# Mutating a nanobody against the molybdopterin synthase sulfur carrier subunit

The target was the molybdopterin synthase sulfur carrier subunit from Planctomycetota.

Target sequence: MSDVRNIVRVQLFAAARDIAGREVVELEIVRPTEIATLRKQLLEMVPGLQPLANALLWAVNNEYVRDDRVVGPSDAVACFPPVSGG

Starting nanobody, numbered sequentially along the chain: QVQLVESGGGLVQAGGSLRLSCAASGNIFPIRITGWYRQTPGSQRELVATIVRVGNSYAGNTNYVDSVKGRFTISGDNAKNTVYLQMSSLKPEDTAVYYCNLLDLNIGSRGEYDYWGQGTQVTVSS

This is the structural model for those sequences.
């Protein structure tokens, strides 16, 4: 019997991508989950992002979102700092 | 390709005001981070303020360097594809070349495009 897994794919841009060393981080959820919780999961998976944590912005389905926005596996999720990486 | 035109710089007395404009042309992506940066000779460009647009609206996410908080306001006009920096209570230390930067992000395609303007001089005399 396999578990049904729900994965939120978080696309990283700019310094967030560079620090993580990858363009996408996959976060496992068991139910629709707030961005606040995904932020914690991301920082646990990529501790190098801790210095940026309070500055990171999140967008879902091309909408700017706050920490209380709930997302699921079908959502297009992006995480990025508010400045260019250059 | 996106082109940027900064305008609104000039010479102003301390305590005065200027409004800088950053007009963009060309392709528009769902997420755009616009920043104003400034640079004095011999120094690296410093962030002054940022504003983020997602979709067709500015989300009210603005950031400022501490030295300009309460004096500068960044805002956007989506219809004109233009971002403004309203500078008030200007000080001689605000003298610099001000640059507009656009960072366009495209979710799903991994597109990330970074554009800089040519700069506009702001000189604040005492």
């Amino acid at each position: 019997m396999s578990d049904v897994r729900n994965i939120v794919r978080v696309q990283l841009f700019a310094a967030a991508r560079d620090i993580a060393g990858r363009e996408v981080v996959e976060l496992e959820i068991v139910r629709p989950t707030e961005i606040a919780t995904l932020r914690k999961q991301l920082l646990e998976m990529v501790p190098g992002l801790q210095p940026l944590a309070n500055a990171l912005l999140w967008a879902v389905n091309n909408e700017y979102v706050r920490d209380d926005r709930v997302v699921g596996p079908s959502d297009a999720v992006a995480c990025f700092p508010p400045v260019s990486g250059g | 390709q996106v082109q940027l035109v900064e305008s609104g710089g000039g010479l102003v007395q301390a305590g005065g005001s200027l409004r800088l404009s950053c007009a963009a042309s060309g392709n528009i992506f769902p997420i755009r981070i616009t920043g104003w940066y400034r640079q004095t000779p011999g120094s690296q460009r410093e962030l002054v303020a940022t504003i983020v647009r997602v979709g067709n609206s500015y989300a009210g996410n603005t950031n400022y360097v501490d030295s300009v908080k309460g004096r500068f306001t960044i805002s956007g006009d989506n219809a004109k594809n233009t971002v403004y920096l309203q500078m008030s209570s200007l000080k001689p230390e605000d003298t610099a070349v001000y640059y507009c930067n656009l960072l366009d992000l495209n979710i799903g395609s991994r597109g990330e495009y970074d554009y800089w303007g040519q700069g506009t001089q702001v000189t604040v005399s005492s």

All structures and changes in binding described here were computational predictions, and none was checked by experiment.

## The CDR3 loop

The binder mutation N106S, in CDR3, left predicted binding unchanged. N106 had only grazed target Q11 and F13. The serine mutant made a backbone hydrogen bond to Q11, while binder E112 stopped packing against target A14. The starting design remained the parent, the best design so far and the basis for comparison.

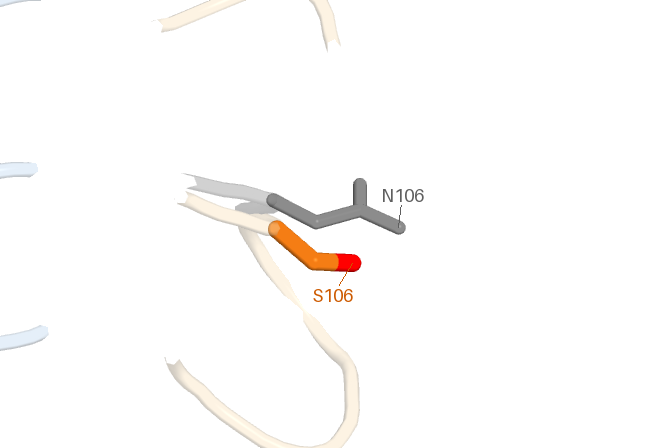
N106S, with no target residue near enough to draw; close-ups show the old side chain in gray, the new in orange and target residues in blue. Dashes in these pictures mark polar contacts in a single prediction; some don't hold up in repeat predictions, and the text doesn't count them.

I107R, at the next position, was predicted to be damaging. I107 had rested against A78 in a target strand, and the mutant could not be placed reliably on the target. A long, charged side chain may have been a poor match for this small nonpolar patch.

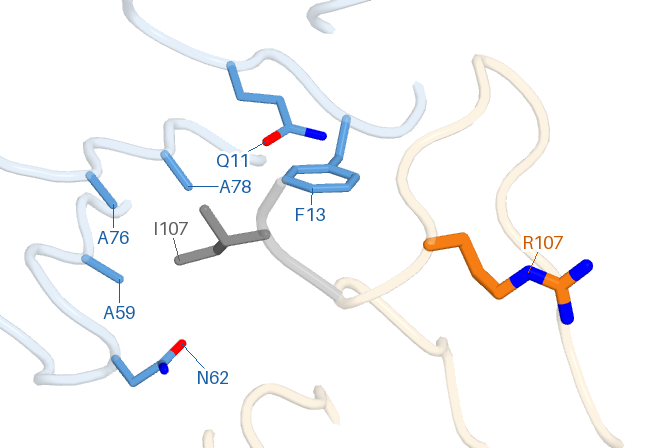
I107R laid onto the parent's pose, near target N62, A76 and A78.

I107Q was predicted to be tolerated. Glutamine kept the packing against target A78 and added a hydrogen bond to the backbone of A76. Elsewhere, binder V52 gained contact with target P82, and binder E112 shifted its packing from target A14 to F13. The site thus appeared to accept a neutral polar group, but the mutation brought no advantage and was not kept.

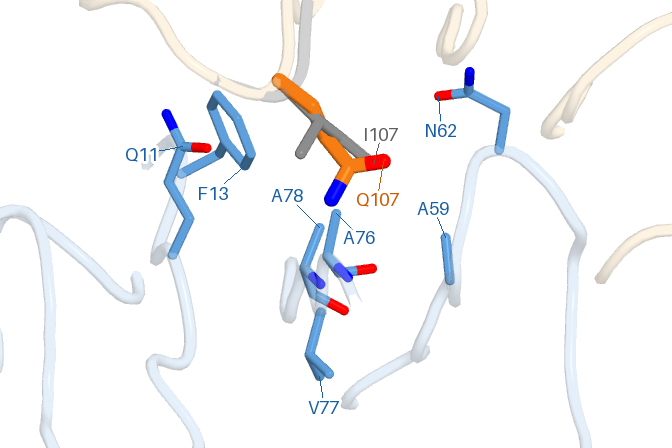
I107Q beside target A76, V77 and A78.

With N106T, predicted affinity was about the same as the parent's. Threonine, like asparagine, only brushed target Q11 and F13, and binder E112 again lost its packing against target A14. Small polar side chains seemed interchangeable at this lightly engaged position.

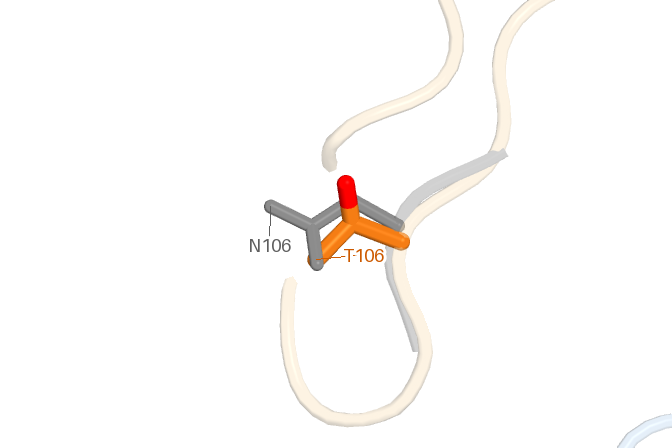
N106T, with no target residue close enough to be shown.

The double mutant I107H/R110N was a poorer predicted binder. In the parent, I107 had packed against target A78 and R110 had formed a salt bridge with target E23; the mutant gave no trustworthy model of the complex. A rigid histidine ring might have fitted badly beside A78, but the effects of the two mutations could not be separated.

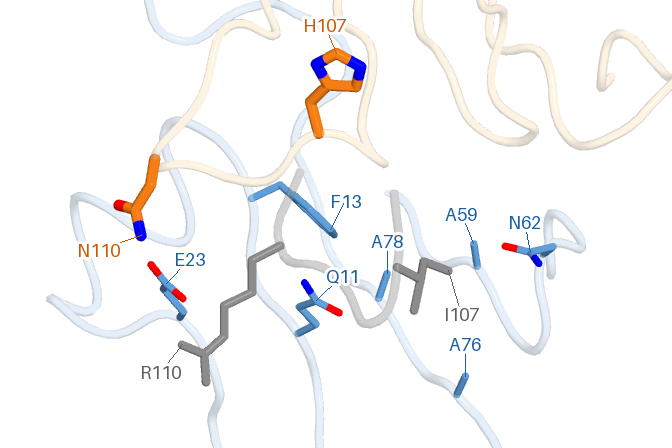
I107H and R110N superimposed on the parent's pose, with target Q11, E23 and A78.

Combining R110H with E112H reduced predicted binding. Besides the salt bridge from binder R110 to target E23, the parent had one from E112 to R17, in a target helix. E112 also packed against target A14 and hydrogen-bonded to its backbone. The mutant's placement was uncertain, but mostly uncharged histidines would be expected to replace these charge pairs poorly. Neither mutation could be blamed alone.

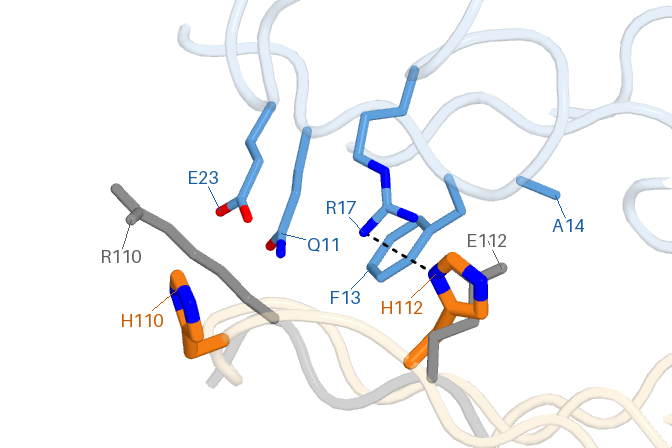
R110H and E112H near target A14, R17 and E23.

## CDR1, CDR2 and the far end of CDR3

T50F, in CDR2, was inferior by the score. T50 had made only glancing contact with P82 and V83 in the target's C-terminal tail, and no dependable binding geometry emerged for the mutant. Light contact need not mean spare room, and the phenyl ring may have crowded the tail.

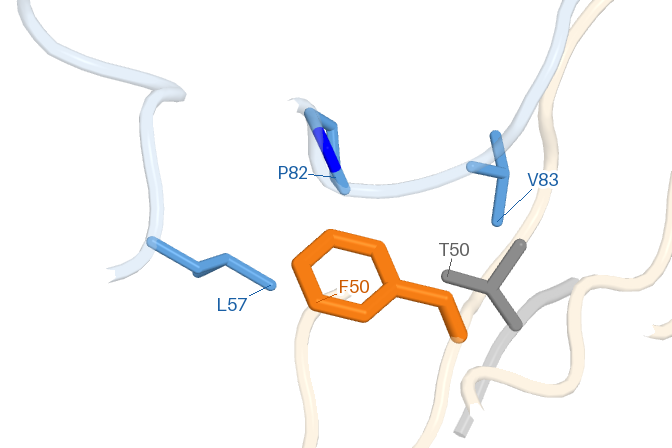
T50F with target L57, P82 and V83.

The pair R53S and D114K left predicted binding essentially unchanged. Position 53, in CDR2, had no consistent target contact as either arginine or serine. In CDR3, D114 had skimmed target S84, whereas lysine skimmed G86. The binder's framework residue N61 also lost its packing against target Y64. Neither mutation was retained.

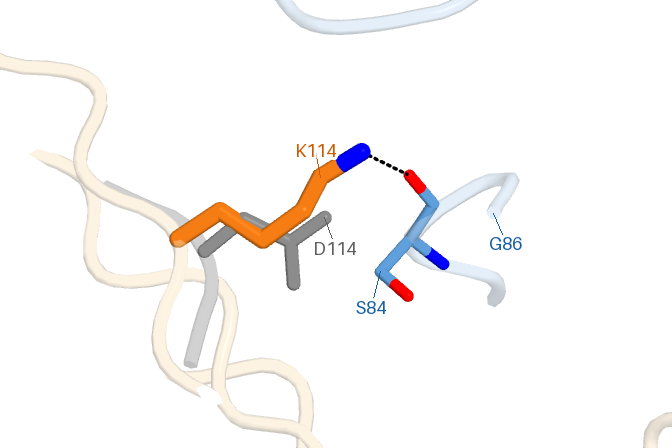
D114K near target S84 and G86.

On its own, D114K was predicted to be tolerated. Lysine lay loosely along target S84, G85 and G86, while binder V54 lost contact with target N62 and binder N61 lost its hydrogen bond to target Y64. Reversing the charge probably mattered little because position 114 met the tail so lightly.

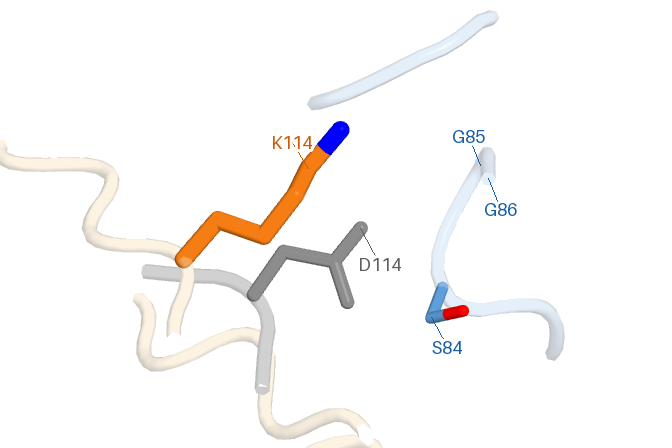
D114K alongside target S84, G85 and G86.

In CDR1, I31Y lowered predicted affinity. I31 had packed against F80, an aromatic residue in a target strand. The mutant complex was too uncertain for its contacts to be read, although the larger, polar-tipped tyrosine may have disrupted a close hydrophobic fit.

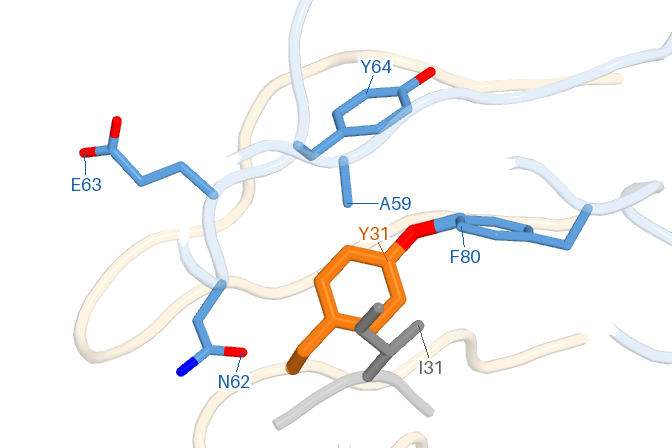
I31Y among target N62, Y64 and F80.

The CDR3 mutation E112L was predicted to be damaging. Leucine could supply neither the glutamate's salt bridge to target R17 nor a side-chain hydrogen bond to the A14 backbone, and the mutant found no convincing position on the target. Together with R110H/E112H, this suggested that the acidic group at binder position 112 was important.

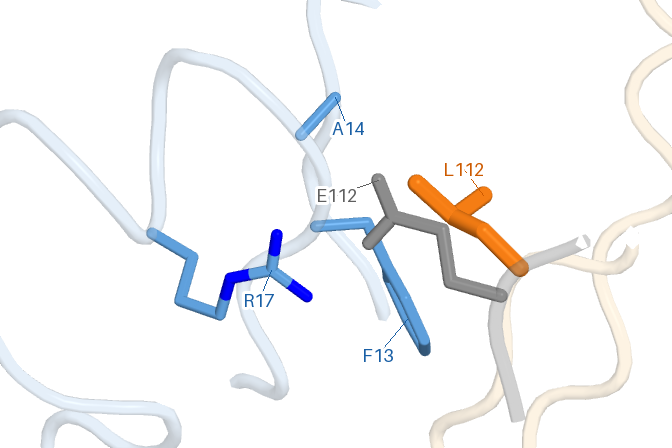
E112L facing target F13, A14 and R17.

V54T, in CDR2, made no appreciable difference to predicted binding. Valine had packed against the target loop residues N62, E63 and Y64, and the similarly sized threonine kept E63 and Y64. Binder I31 and I107 gained contacts with target N62, and I107 also reached A59. Meanwhile, binder V52 lost target L57 and F80, and binder L103 lost target S84. These shifts may have offset one another, and the starting design was still the parent.

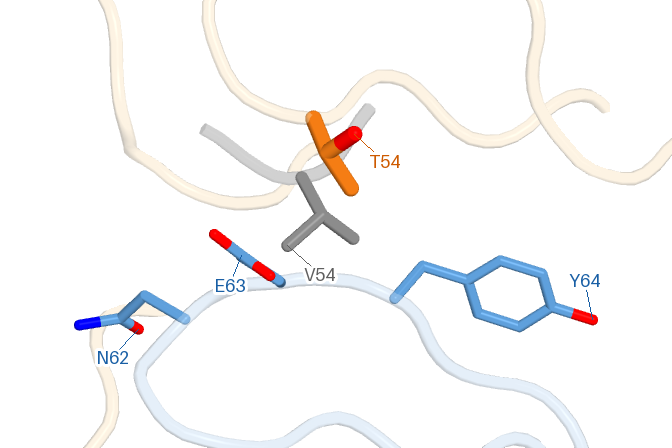
V54T against target N62, E63 and Y64.

## The center of CDR3 and contacts with the target's tail

The double mutant I107V/G111A was a better predicted binder and became the new parent. V107 kept the contact with target A78, added packing against N62 and A76, and made a backbone hydrogen bond to N62. A111, like the glycine before it, scarcely reached target F13.

Nearby, binder R110 now packed against target Q11, and binder E112 against F13. Packing was lost between binder V52 and target F80 and between binder V54 and target N62, as was the backbone hydrogen bond from binder G108 to target Q11. The shorter valine may have let the loop settle closer, or alanine may have stiffened it; neither mutation was tested alone.

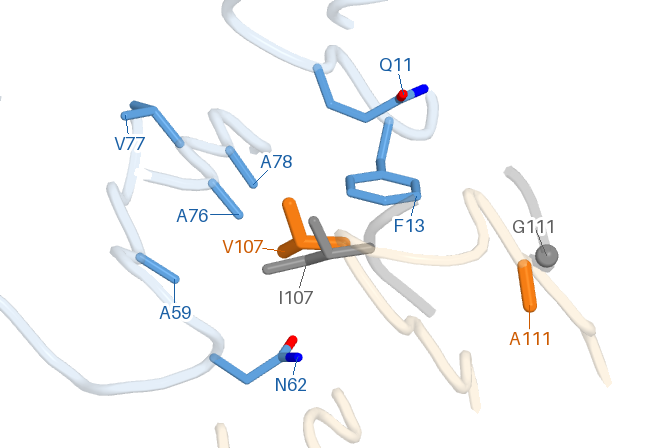
I107V and G111A with target F13, N62, A76 and A78.

Together, N101K and L105N in CDR3 greatly reduced predicted binding. In the parent, N101 hydrogen-bonded to target S84, and L105 lay against the rings of target F13 and F80. The mutant could not be modelled on the target with confidence. Replacing leucine with a polar amide plausibly removed hydrophobic packing, but the long, charged lysine could equally have been responsible.

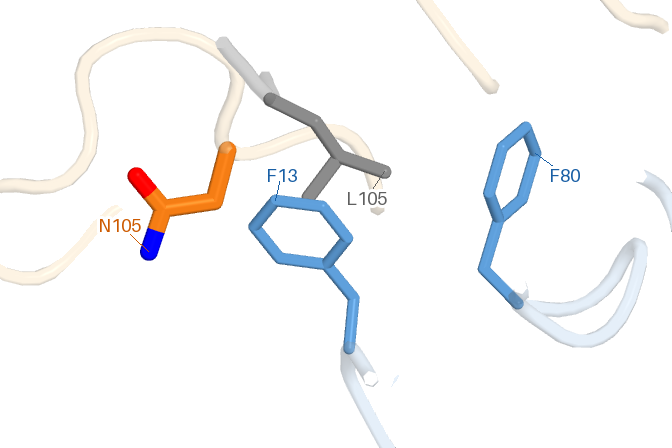
L105N laid onto the parent's pose, beside target F13 and F80.

R110W was predicted to be tolerated. In this parent, R110 no longer formed a salt bridge with target E23; it packed against and hydrogen-bonded to target Q11, close to the like charge of R9. Tryptophan gave up that hydrogen bond and the charge, and spread across target Q11, E23 and V24. The wider contact brought no net benefit, so arginine stayed.

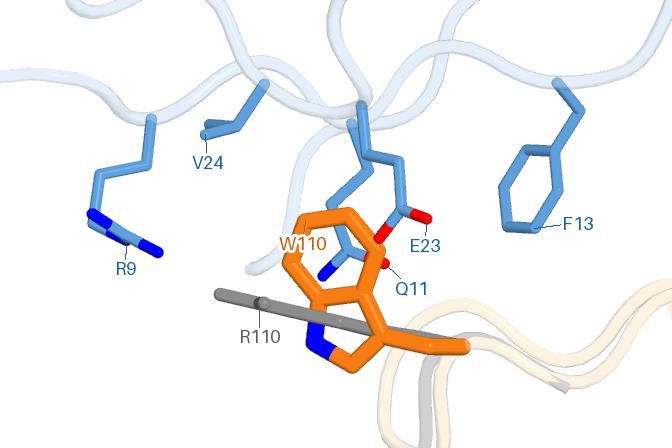
R110W near target R9, Q11, E23 and V24.

T50F, now made in the I107V/G111A parent, was predicted to be severely damaging. Here T50 packed against target P82 and V83 and hydrogen-bonded to the P82 backbone. Phenylalanine again yielded no reliable complex. Its bulk could explain the result in both parents, and losing a hydroxyl that was now engaged may explain the larger penalty.

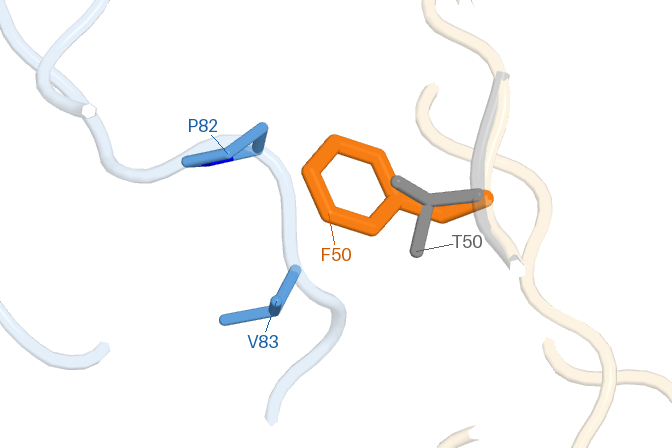
T50F overlaid on the parent's pose, next to target P82 and V83.

Predicted affinity was little changed by R110G. Glycine made only faint contact with target Q11 and F13. Binder V107 lost its interactions with target N62 and A76 but gained F13, and binder V52 regained target F80. Since both glycine and tryptophan were accepted, the side chain at position 110 appeared dispensable in this parent, which was kept as it was.

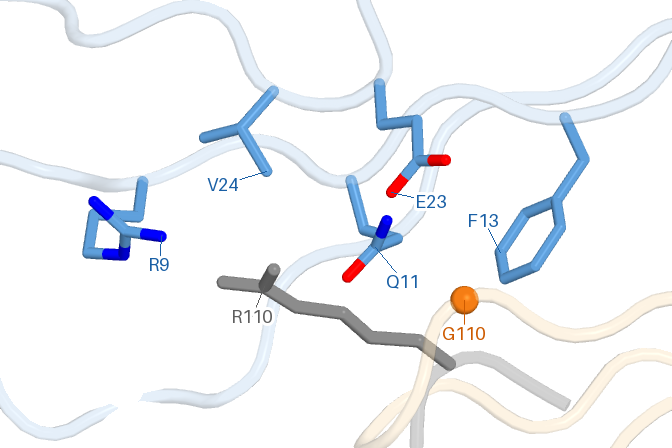
R110G with target R9, Q11 and F13.

## The target loop from N61 to Y64

V54W, in CDR2, greatly improved predicted binding and was carried forward. Valine had touched target E63 and Y64; tryptophan kept both and extended to the strand residues A59 and F80. Binder I31 gained packing against target N62, while binder I33 lost target V83 and binder V52 lost target L57. The broad indole ring probably covered a largely nonpolar surface that neither valine nor threonine could span.

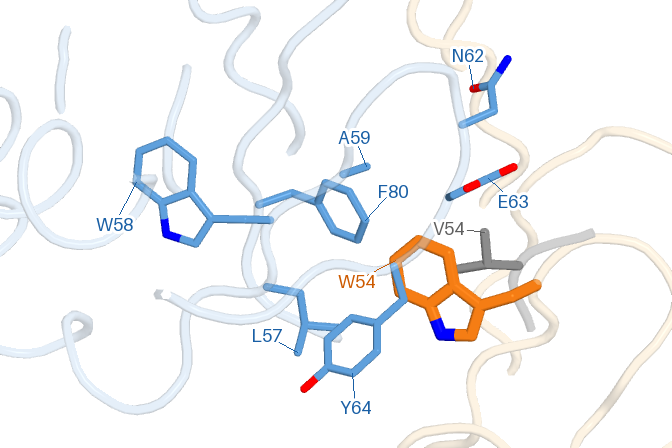
V54W among target A59, E63, Y64 and F80.

G108L, in CDR3, was predicted to be advantageous relative to the W54 parent and was kept. Glycine had lain at the fringe of target N62 and A76, whereas leucine packed against target N61. A hydrogen bond from binder Y37 to target S84 was lost, although the resulting model still showed one to the S84 backbone. The gain probably came from adding a packing surface where there had been no side chain.

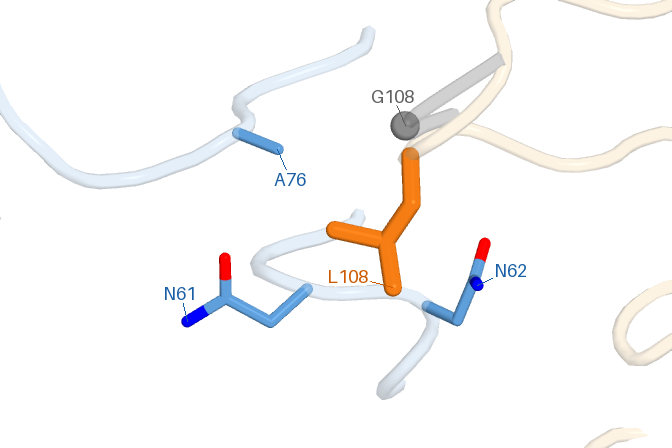
G108L beside target N61, N62 and A76.

## The interface as a whole

The best design overall carried V54W, I107V, G108L and G111A. It was a far better predicted binder than the starting nanobody, and its interface was modelled with confidence.

Final sequence: QVQLVESGGGLVQAGGSLRLSCAASGNIFPIRITGWYRQTPGSQRELVATIVRWGNSYAGNTNYVDSVKGRFTISGDNAKNTVYLQMSSLKPEDTAVYYCNLLDLNVLSRAEYDYWGQGTQVTVSS

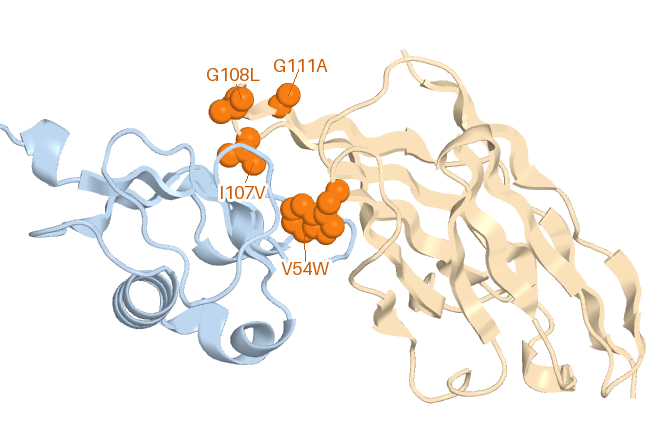
The whole final complex, with the target in pale blue, the binder in pale orange and side chains that differ from the start as orange spheres.

The predictions favored hydrophobic coverage of the surface around target F80. The clearest preference was for tryptophan at binder position 54, which in the final model spanned target L57, A59, E63, Y64 and F80. Aliphatic side chains at binder positions 31, 33 and 105 also met F80. In CDR3, a compact valine at 107 was favored in combination with alanine at 111, as was leucine at 108 against target N61.

The favored polar anchors were glutamate at binder position 112, paired with target R17, and a small threonine at 50, hydrogen-bonded to the backbone of target P82. Binder positions 53, 106 and 114, and 110 when mutated alone, accepted the replacements tried without predicted gain.

The predictions argued against aromatic bulk at binder positions 31 and 50, arginine at 107, loss of the acid at 112, and the combinations I107H/R110N and N101K/L105N. Larger side chains appeared to help where they could reach additional surface around the target's N61 to Y64 loop while leaving the anchors in place.